Reshaping a nanobody against a thioredoxin-like fold

The target is a thioredoxin-like fold domain-containing protein from Pogseptimavirus VspSw1: MKIYLFSSNGCYPCEKAQDVVSKILKENPLIDIIKVTRPDPLFASYGVVMVPTLLIDPGDKPGAALVGVSNITKVEVEGLLRDFGFLQ

The starting binder is a nanobody: QVQLVESGGGLVQAGGSLRLSCAASRSDTILLRVGWYRQAPGKQRELVADIWLDGSTNYADSVKGRFTIARDNAKNTAYLQMNSLKPEDTAVYYCNALVYVGLLLLLWGQGTQVTVSS

Residues are numbered sequentially along each chain, without an antibody numbering scheme. Every structure and binding outcome here is computed from models of the complex, and none is measured.

The site includes a largely hydrophobic strand of the target, Ala64 to Val67, and a loop from Gly47 to Met50, with helices nearby. The binder's CDR3 loop lies along that strand, forming backbone hydrogen bonds from its Leu104 and Leu106. Binder Arg33 in CDR1 and Trp52 in CDR2 meet target Val49, while Trp108 in the framework packs against target Tyr46.

Each round alters the best design so far, called the baseline. Substituted residues are always the binder's, and the residues they touch are the target's.

1. Q: Ile30 in CDR1 has no steady contact, while Leu106 packs against Val48 and Ala65. Would a p.Ile30Thr, p.Leu106Met variant lose grip on the target? A: No, its predicted grip tightens, and it becomes the baseline. Met106 keeps the packing and the backbone bond to Ala65, Thr30 makes no steady contact, and binder Leu107 now meets Ala64. Flexible methionine may help the strand settle, though either substitution could be responsible.

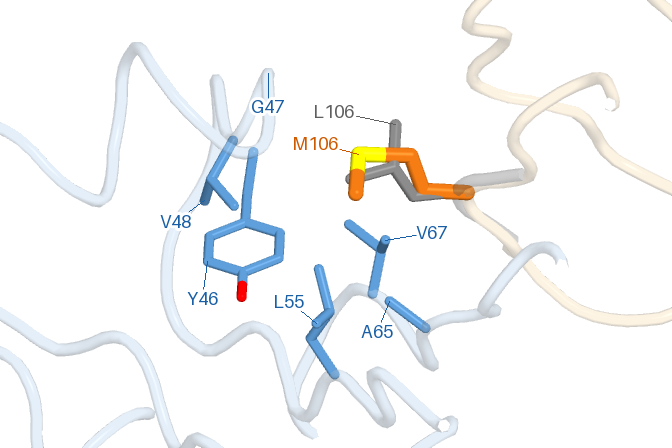
The p.Leu106Met substitution near target Val48 and Ala65, with the old side chain gray, the new one orange and target residues blue. Only one of the repeated predictions is pictured each time, with dashes for its possible hydrogen bonds; the text counts only contacts that most of the models share.

2. Q: Leu98 in CDR3 rests on Val67, Leu105 grazes Ala65 to Val67, and Met106 sits against Val48 and Ala65. Would the binder bind better or worse after p.Leu98His, p.Leu105Met and p.Met106Phe? A: Much worse, the model predicts, so the baseline stays. No reliable pose emerges. Histidine may be too polar beside Val67, or phenylalanine too rigid for methionine's space.

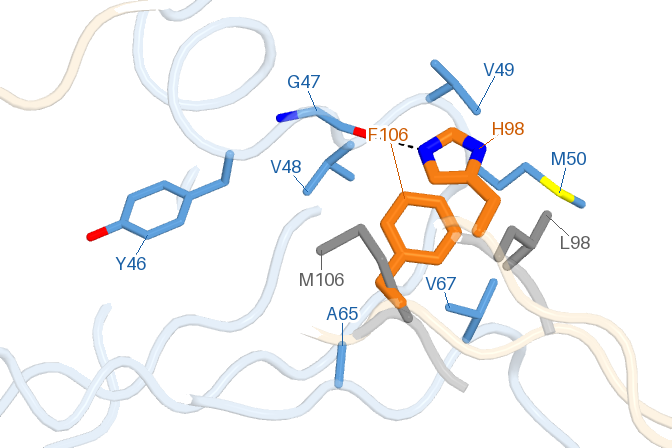
The p.Met106Phe and p.Leu98His substitutions near target Val48, Ala65 and Val67.

3. Q: In the baseline, Leu103 leans on Glu76, Leu104 on Val67 and Leu107 on Ala64, while Leu105 skims the strand. What do p.Leu103Arg, p.Leu104Phe, p.Leu105Gln and p.Leu107Pro do to binding? A: They weaken predicted binding sharply, leaving the binder's placement uncertain. Arginine could in principle pair with Glu76, but proline lacks a backbone NH and may distort the binder's strand.

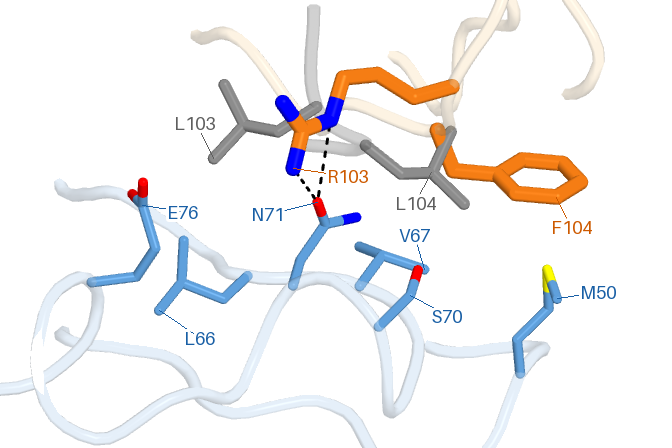
The p.Leu104Phe and p.Leu103Arg substitutions near target Val67, Asn71 and Glu76.

4. Q: Leu98 touches Val67, Leu103 touches Glu76, Met106 covers Val48 and Ala65, and Leu107 meets Ala64. Would a variant with p.Leu98Val, p.Leu103Tyr, p.Met106Asp and p.Leu107Ile lose grip? A: Yes, its modelled grip loosens greatly, with no dependable pose. Aspartate is a plausible culprit, since burying a charge against valine and alanine is costly.

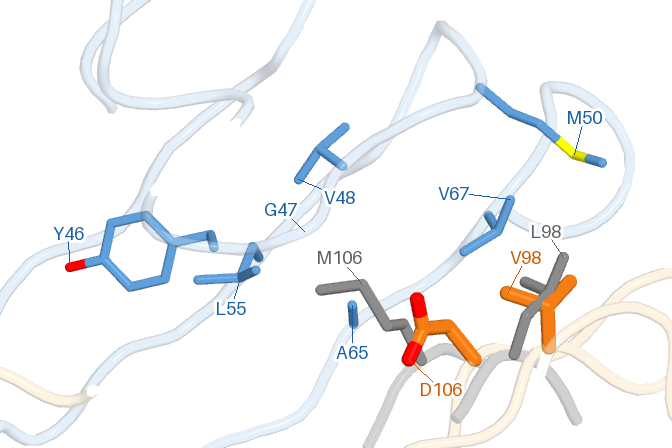
The p.Met106Asp and p.Leu98Val substitutions near target Val48, Ala65 and Val67.

5. Q: Leu104 packs against Val67 and bonds to its backbone, while Leu105 only brushes the strand. Is binding better or worse after p.Leu104Phe and p.Leu105Lys? A: Far worse, according to the prediction. Yet Phe104 keeps both interactions, Lys105 still brushes Ala65 and Val67, and binder Met106 gains contact with Leu55. These contacts do not explain the drop.

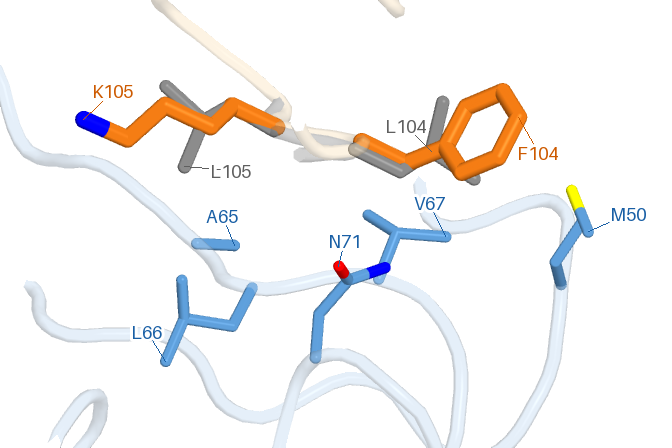
The p.Leu104Phe and p.Leu105Lys substitutions beside target Ala65, Leu66 and Val67.

6. Q: Leu103 lies against Glu76, Leu104 holds Val67, and Leu105 lightly touches the strand. What do p.Leu103Ser, p.Leu104Glu and p.Leu105Val do to binding? A: Computed binding falls steeply, and the model cannot settle on a complex. The set removes hydrophobic surface and puts an acid where leucine covered Val67, either of which could hurt.

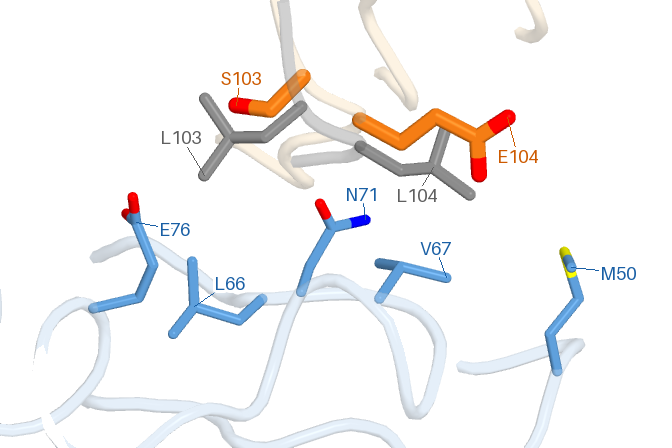
The p.Leu104Glu and p.Leu103Ser substitutions near target Val67, Asn71 and Glu76.

7. Q: Leu104, Met106 and Leu107 line up against Val67, Ala65 and Ala64, respectively. Would p.Leu104Phe, p.Met106Leu and p.Leu107His cost the binder its grip? A: Yes, the expected grip is far looser, and no trustworthy pose appears. The starting design accommodates leucine at 106, so suspicion falls more on the rings at 104 and 107.

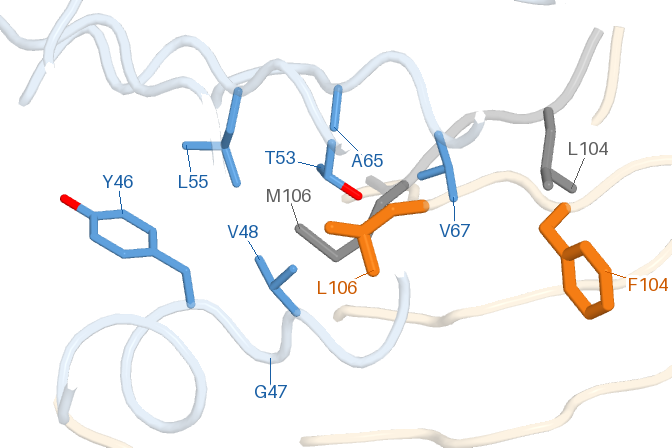
The p.Met106Leu and p.Leu104Phe substitutions near target Val48, Ala65 and Val67.

8. Q: Arg33 packs against Val49, Asn96 in CDR3 grazes Tyr46 and Gly47, and Leu104 sits on Val67. Would binding be better or worse after p.Arg33Ile, p.Asn96Leu and p.Leu104Trp? A: Much worse in the model, which finds no convincing arrangement. Extra hydrophobicity is apparently not enough: tryptophan may crowd the strand, and isoleucine lacks arginine's reach.

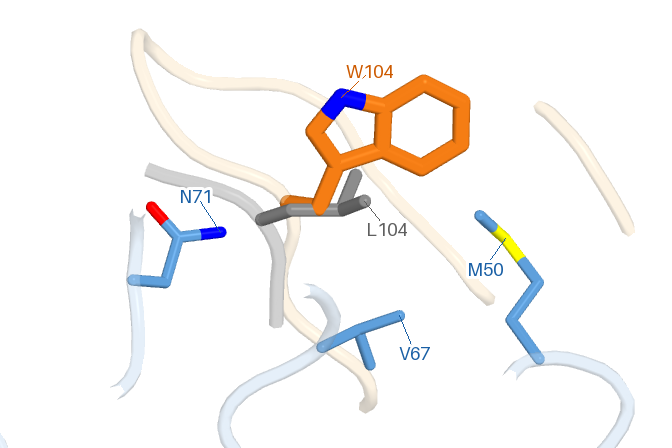
The p.Leu104Trp substitution near target Met50, Val67 and Asn71.

9. Q: Trp52 makes only glancing contact with Val49 in this baseline, and Leu107 rests on Ala64. What do p.Trp52Ile and p.Leu107Lys do to binding? A: They greatly weaken it in the prediction, and the pose becomes uncertain. Lysine may suit the small, nonpolar Ala64 poorly, or tryptophan may help shape the binder's own surface.

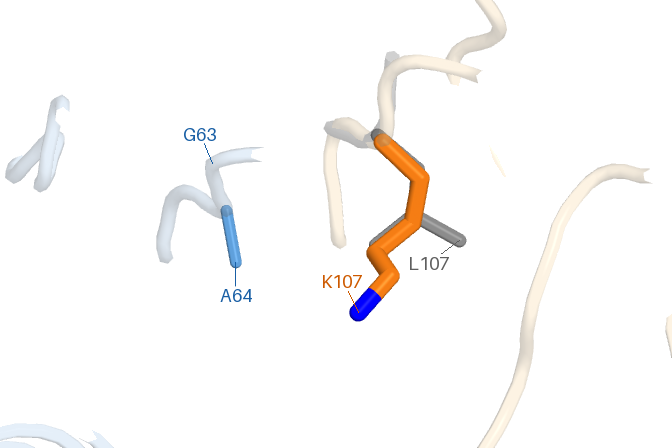
The p.Leu107Lys substitution beside target Gly63 and Ala64.

10. Q: Trp52, Asn96 and Leu105 lightly touch Val49, the Tyr46 region and the strand, respectively, while Leu107 meets Ala64. Would a variant with p.Trp52Tyr, p.Asn96Ser, p.Leu105Pro and p.Leu107Ile lose grip? A: Yes, its predicted grip slackens drastically, without a credible pose. Proline falls between the binder residues that bond to the target's backbone, and could disrupt that pairing.

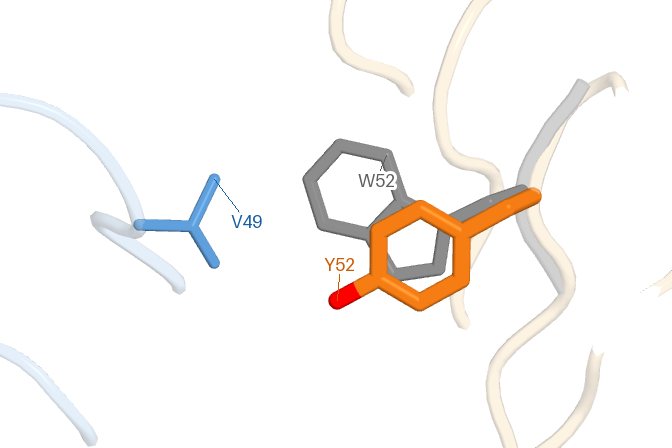
The p.Trp52Tyr substitution near target Val49, with the variant laid onto the baseline's pose.

11. Q: Asn96 skims Tyr46 and Gly47, Leu105 skims the strand, and Met106 packs against Val48 and Ala65. Is binding better or worse after p.Asn96Ile, p.Leu105Trp and p.Met106Asp? A: Far worse, as computed, with no clear docking position. As in round 4, aspartate faces a nonpolar patch, though again it does not come alone.

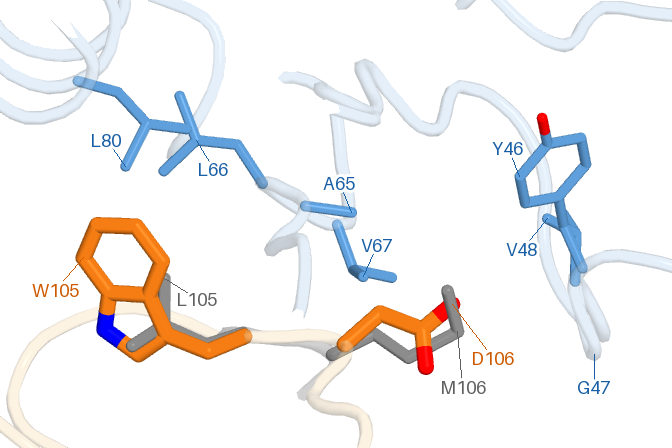
The p.Met106Asp and p.Leu105Trp substitutions near target Val48, Ala65 and Leu66, laid onto the baseline's pose.

12. Q: Arg33 contacts Val49, Leu104 contacts Val67, and Leu105 just reaches the strand. What do p.Arg33Lys, p.Leu104Ile and p.Leu105Tyr do to binding? A: They weaken modelled binding severely, and no pose is well supported. Lysine preserves the charge and isoleucine the size, so finer shape may matter, such as isoleucine's branch close to the backbone.

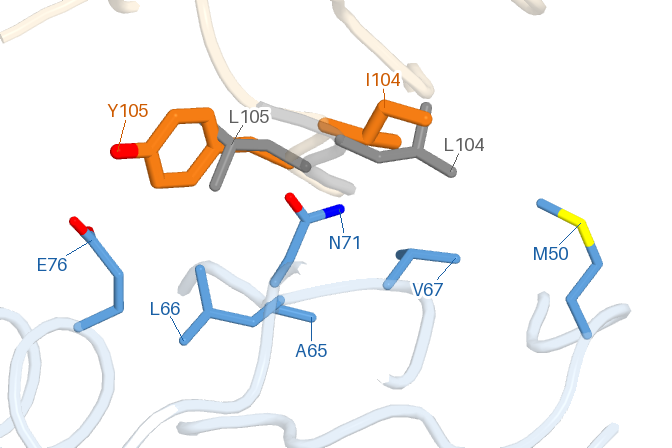
The p.Leu104Ile and p.Leu105Tyr substitutions beside target Ala65, Leu66 and Val67.

13. Q: Leu98 and Leu104 share Val67, Leu105 brushes the strand, and Leu107 covers Ala64. Would p.Leu98Glu, p.Leu104Ala, p.Leu105Phe and p.Leu107Tyr loosen the grip? A: Yes, by a wide predicted margin, leaving the complex unresolved. Exchanging the leucines around Val67 for an acid and a methyl group probably strips away its hydrophobic cover.

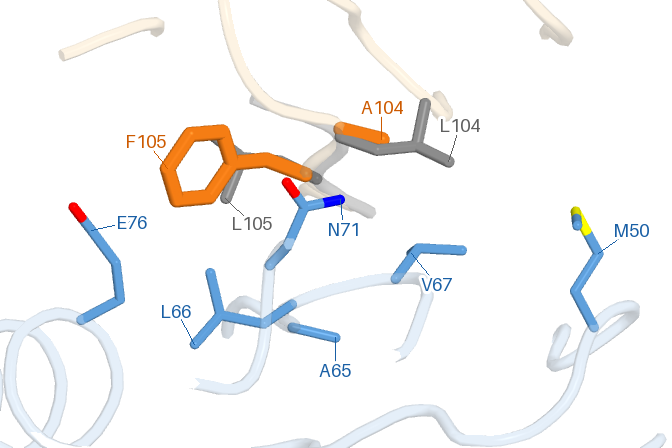
The p.Leu104Ala and p.Leu105Phe substitutions beside target Ala65, Leu66 and Val67.

14. Q: Asn96 grazes Tyr46 and Gly47, Leu98 packs against Val67, and Tyr100 in CDR3 has no steady contact. Would binding be better or worse after p.Asn96Leu, p.Leu98Tyr and p.Tyr100Asp? A: Better, the model predicts, and this becomes the baseline. Tyr98 keeps Val67, adds packing against Val49 and Met50, and hydrogen-bonds to the backbone of Gly47 and Val49. Leu96 still only grazes the target, and Asp100 has no steady partner. Binder Trp108 trades its hydrogen bond to Tyr46 for packing against Leu55, Asp57 and Pro62. Tyrosine's ring and hydroxyl seem well matched to a greasy loop with accessible backbone, although its contribution is not isolated.

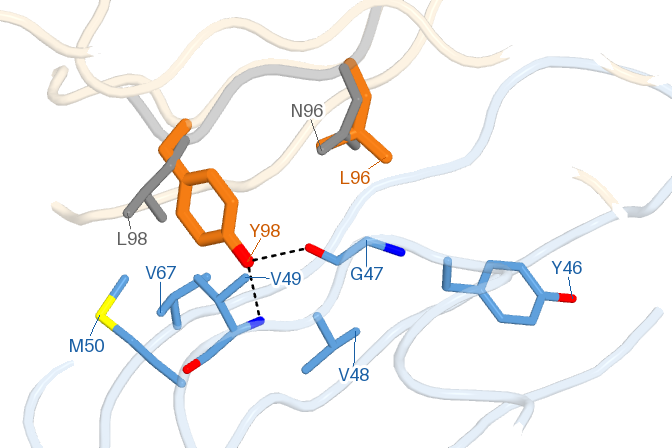
The p.Leu98Tyr and p.Asn96Leu substitutions near target Tyr46 to Met50 and Val67.

15. Q: Tyr98 bridges the target's loop and Val67, Leu104 holds Val67, and Leu105 skims the strand. What do p.Tyr98Phe, p.Leu104Tyr and p.Leu105Phe do to binding? A: Expected binding drops heavily, with no reliable placement. Phenylalanine lacks the hydroxyl that can bond to the loop, but crowding at 104 is also a possible cause.

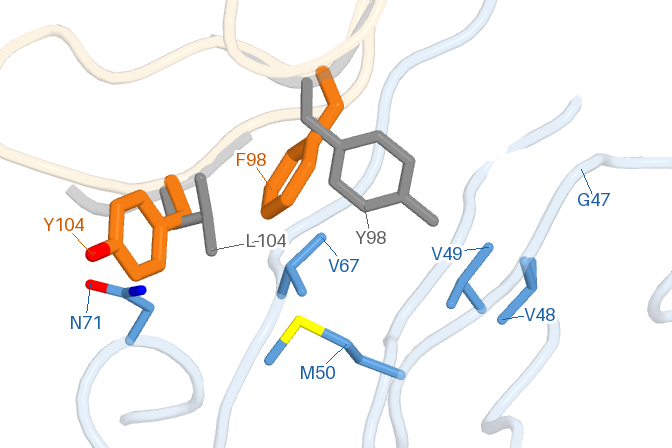
The p.Tyr98Phe and p.Leu104Tyr substitutions near target Gly47, Val49 and Val67.

16. Q: Leu96 brushes Tyr46 and Gly47, Tyr98 grips the loop, Leu103 now rests on Asn71, and Leu104 pairs with Val67. Would a variant with p.Leu96Ile, p.Tyr98Ser, p.Leu103Asn and p.Leu104Asn lose grip? A: Yes, its computed grip is much looser. Ser98 bonds to the Gly47 backbone but loses the ring's packing, and Asn104 leaves Val67 for Met50, giving up its backbone bond. Ile96 and Asn103 make only faint contact. Small polar side chains probably cannot cover this nonpolar surface.

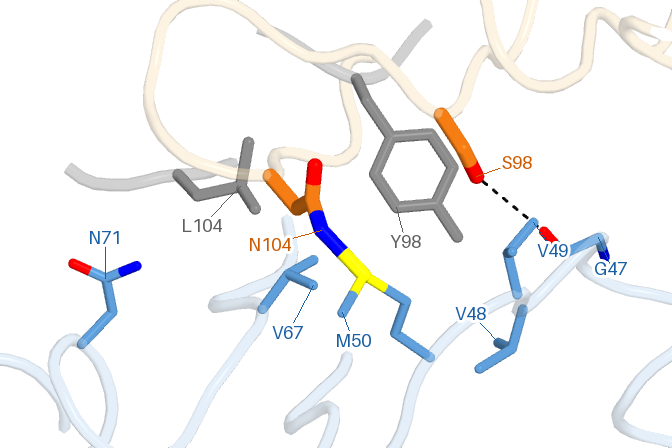
The p.Tyr98Ser and p.Leu104Asn substitutions near target Gly47, Met50 and Val67.

17. Q: Leu103 meets Asn71, Leu105 grazes Ala65 to Val67, and Met106 packs against Val48 and Ala65. Is binding better or worse after p.Leu103His, p.Leu105Glu and p.Met106Phe? A: Far worse in the prediction, and the pose changes. His103 has no steady contact, and Glu105 skims Pro62 to Ala64. Phe106 packs against Tyr46, Leu55 to Asp57, Gly63 and Ala64, with its backbone bond moved from Ala65 to Gly63. The strand appears to have slid out of register, which the ring's broad contact does not offset.

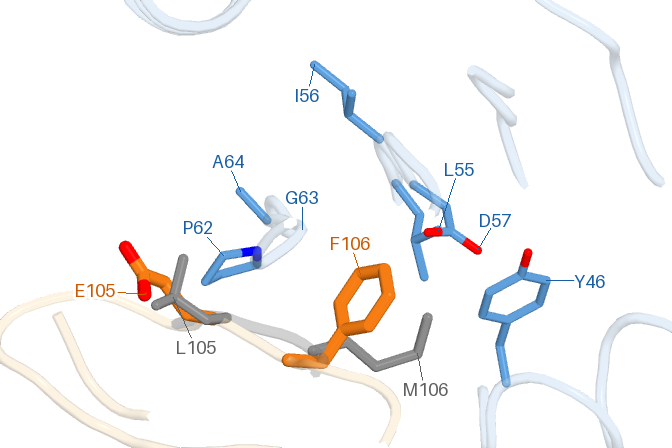
The p.Met106Phe and p.Leu105Glu substitutions near target Tyr46, Leu55 and Gly63, with the baseline laid onto the variant's pose.

18. Q: Tyr98 and Leu104 both cover Val67, while Leu96 lightly touches Tyr46 and Gly47 and Leu105 brushes the strand. What do p.Leu96Asn, p.Tyr98Gln, p.Leu104Asp and p.Leu105Val do to binding? A: They weaken predicted binding greatly, and no convincing complex forms. As in round 16, both partners of Val67 become polar, a likely mismatch.

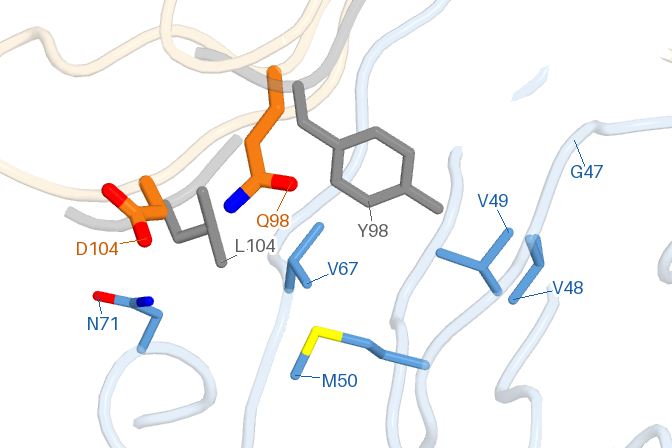
The p.Tyr98Gln and p.Leu104Asp substitutions near target Val49, Met50 and Val67.

19. Q: Asn58 in CDR2 has no steady contact, Leu96 grazes Tyr46 and Gly47, Leu103 packs against Asn71, and Leu105 skims the strand. Would a variant with p.Asn58Gly, p.Leu96Asn, p.Leu103Val and p.Leu105Tyr lose grip? A: No, its modelled grip tightens, and it becomes the baseline. Tyr105 packs against Leu66, Val103 keeps Asn71, Asn96 still only grazes, and Gly58 has no steady contact. Binder Trp108 regains its bond to the Tyr46 backbone and releases Leu55, Asp57 and Pro62. The ring on Leu66 may help, but Tyr105 also appears in round 12, so any benefit seems to depend on the accompanying residues.

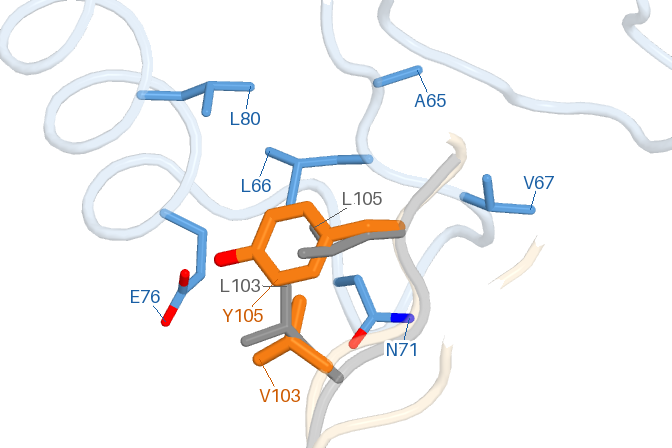
The p.Leu105Tyr and p.Leu103Val substitutions near target Leu66, Asn71 and Glu76.

The round 19 design is the best overall, with a confidently modelled interface and far better predicted binding than the start. It carries p.Ile30Thr, p.Asn58Gly, p.Leu98Tyr, p.Tyr100Asp, p.Leu103Val, p.Leu105Tyr and p.Leu106Met, with position 96 back to asparagine.

Its sequence is: QVQLVESGGGLVQAGGSLRLSCAASRSDTTLLRVGWYRQAPGKQRELVADIWLDGSTGYADSVKGRFTIARDNAKNTAYLQMNSLKPEDTAVYYCNAYVDVGVLYMLWGQGTQVTVSS

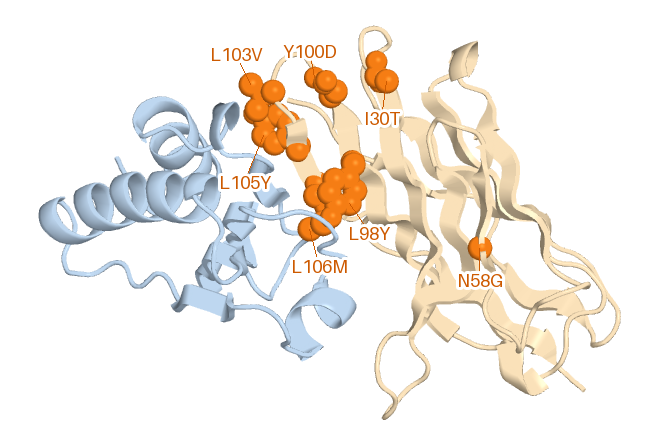
The final complex, with the target pale blue, the binder pale orange and side chains that differ from the start as orange spheres.

The predictions favor a hydrophobic CDR3 strand paired with the target's, with backbone bonds from binder 104 to target Val67 and from binder 106 to target Ala65. They favor leucine at 104, methionine or leucine at 106, and leucine at 107 against target Ala64. At binder 98 they favor tyrosine, which can both cover target Val49, Met50 and Val67 and bond to the loop's backbone. In that setting, binder Val103 suits target Asn71 and binder Tyr105 suits target Leu66. Around the edge, the best design retains Arg33 and Trp52 on target Val49, Trp108 on target Tyr46, and Gln110 on target Pro62.

The predictions disfavor charged or small polar residues at binder 98, 104 and 106, rings at 104 and 106, and proline within the strand. Every variant that replaces Leu104 or Leu107 fares far worse in the models. Because substitutions always arrive in groups, these preferences are inferences from patterns across the rounds.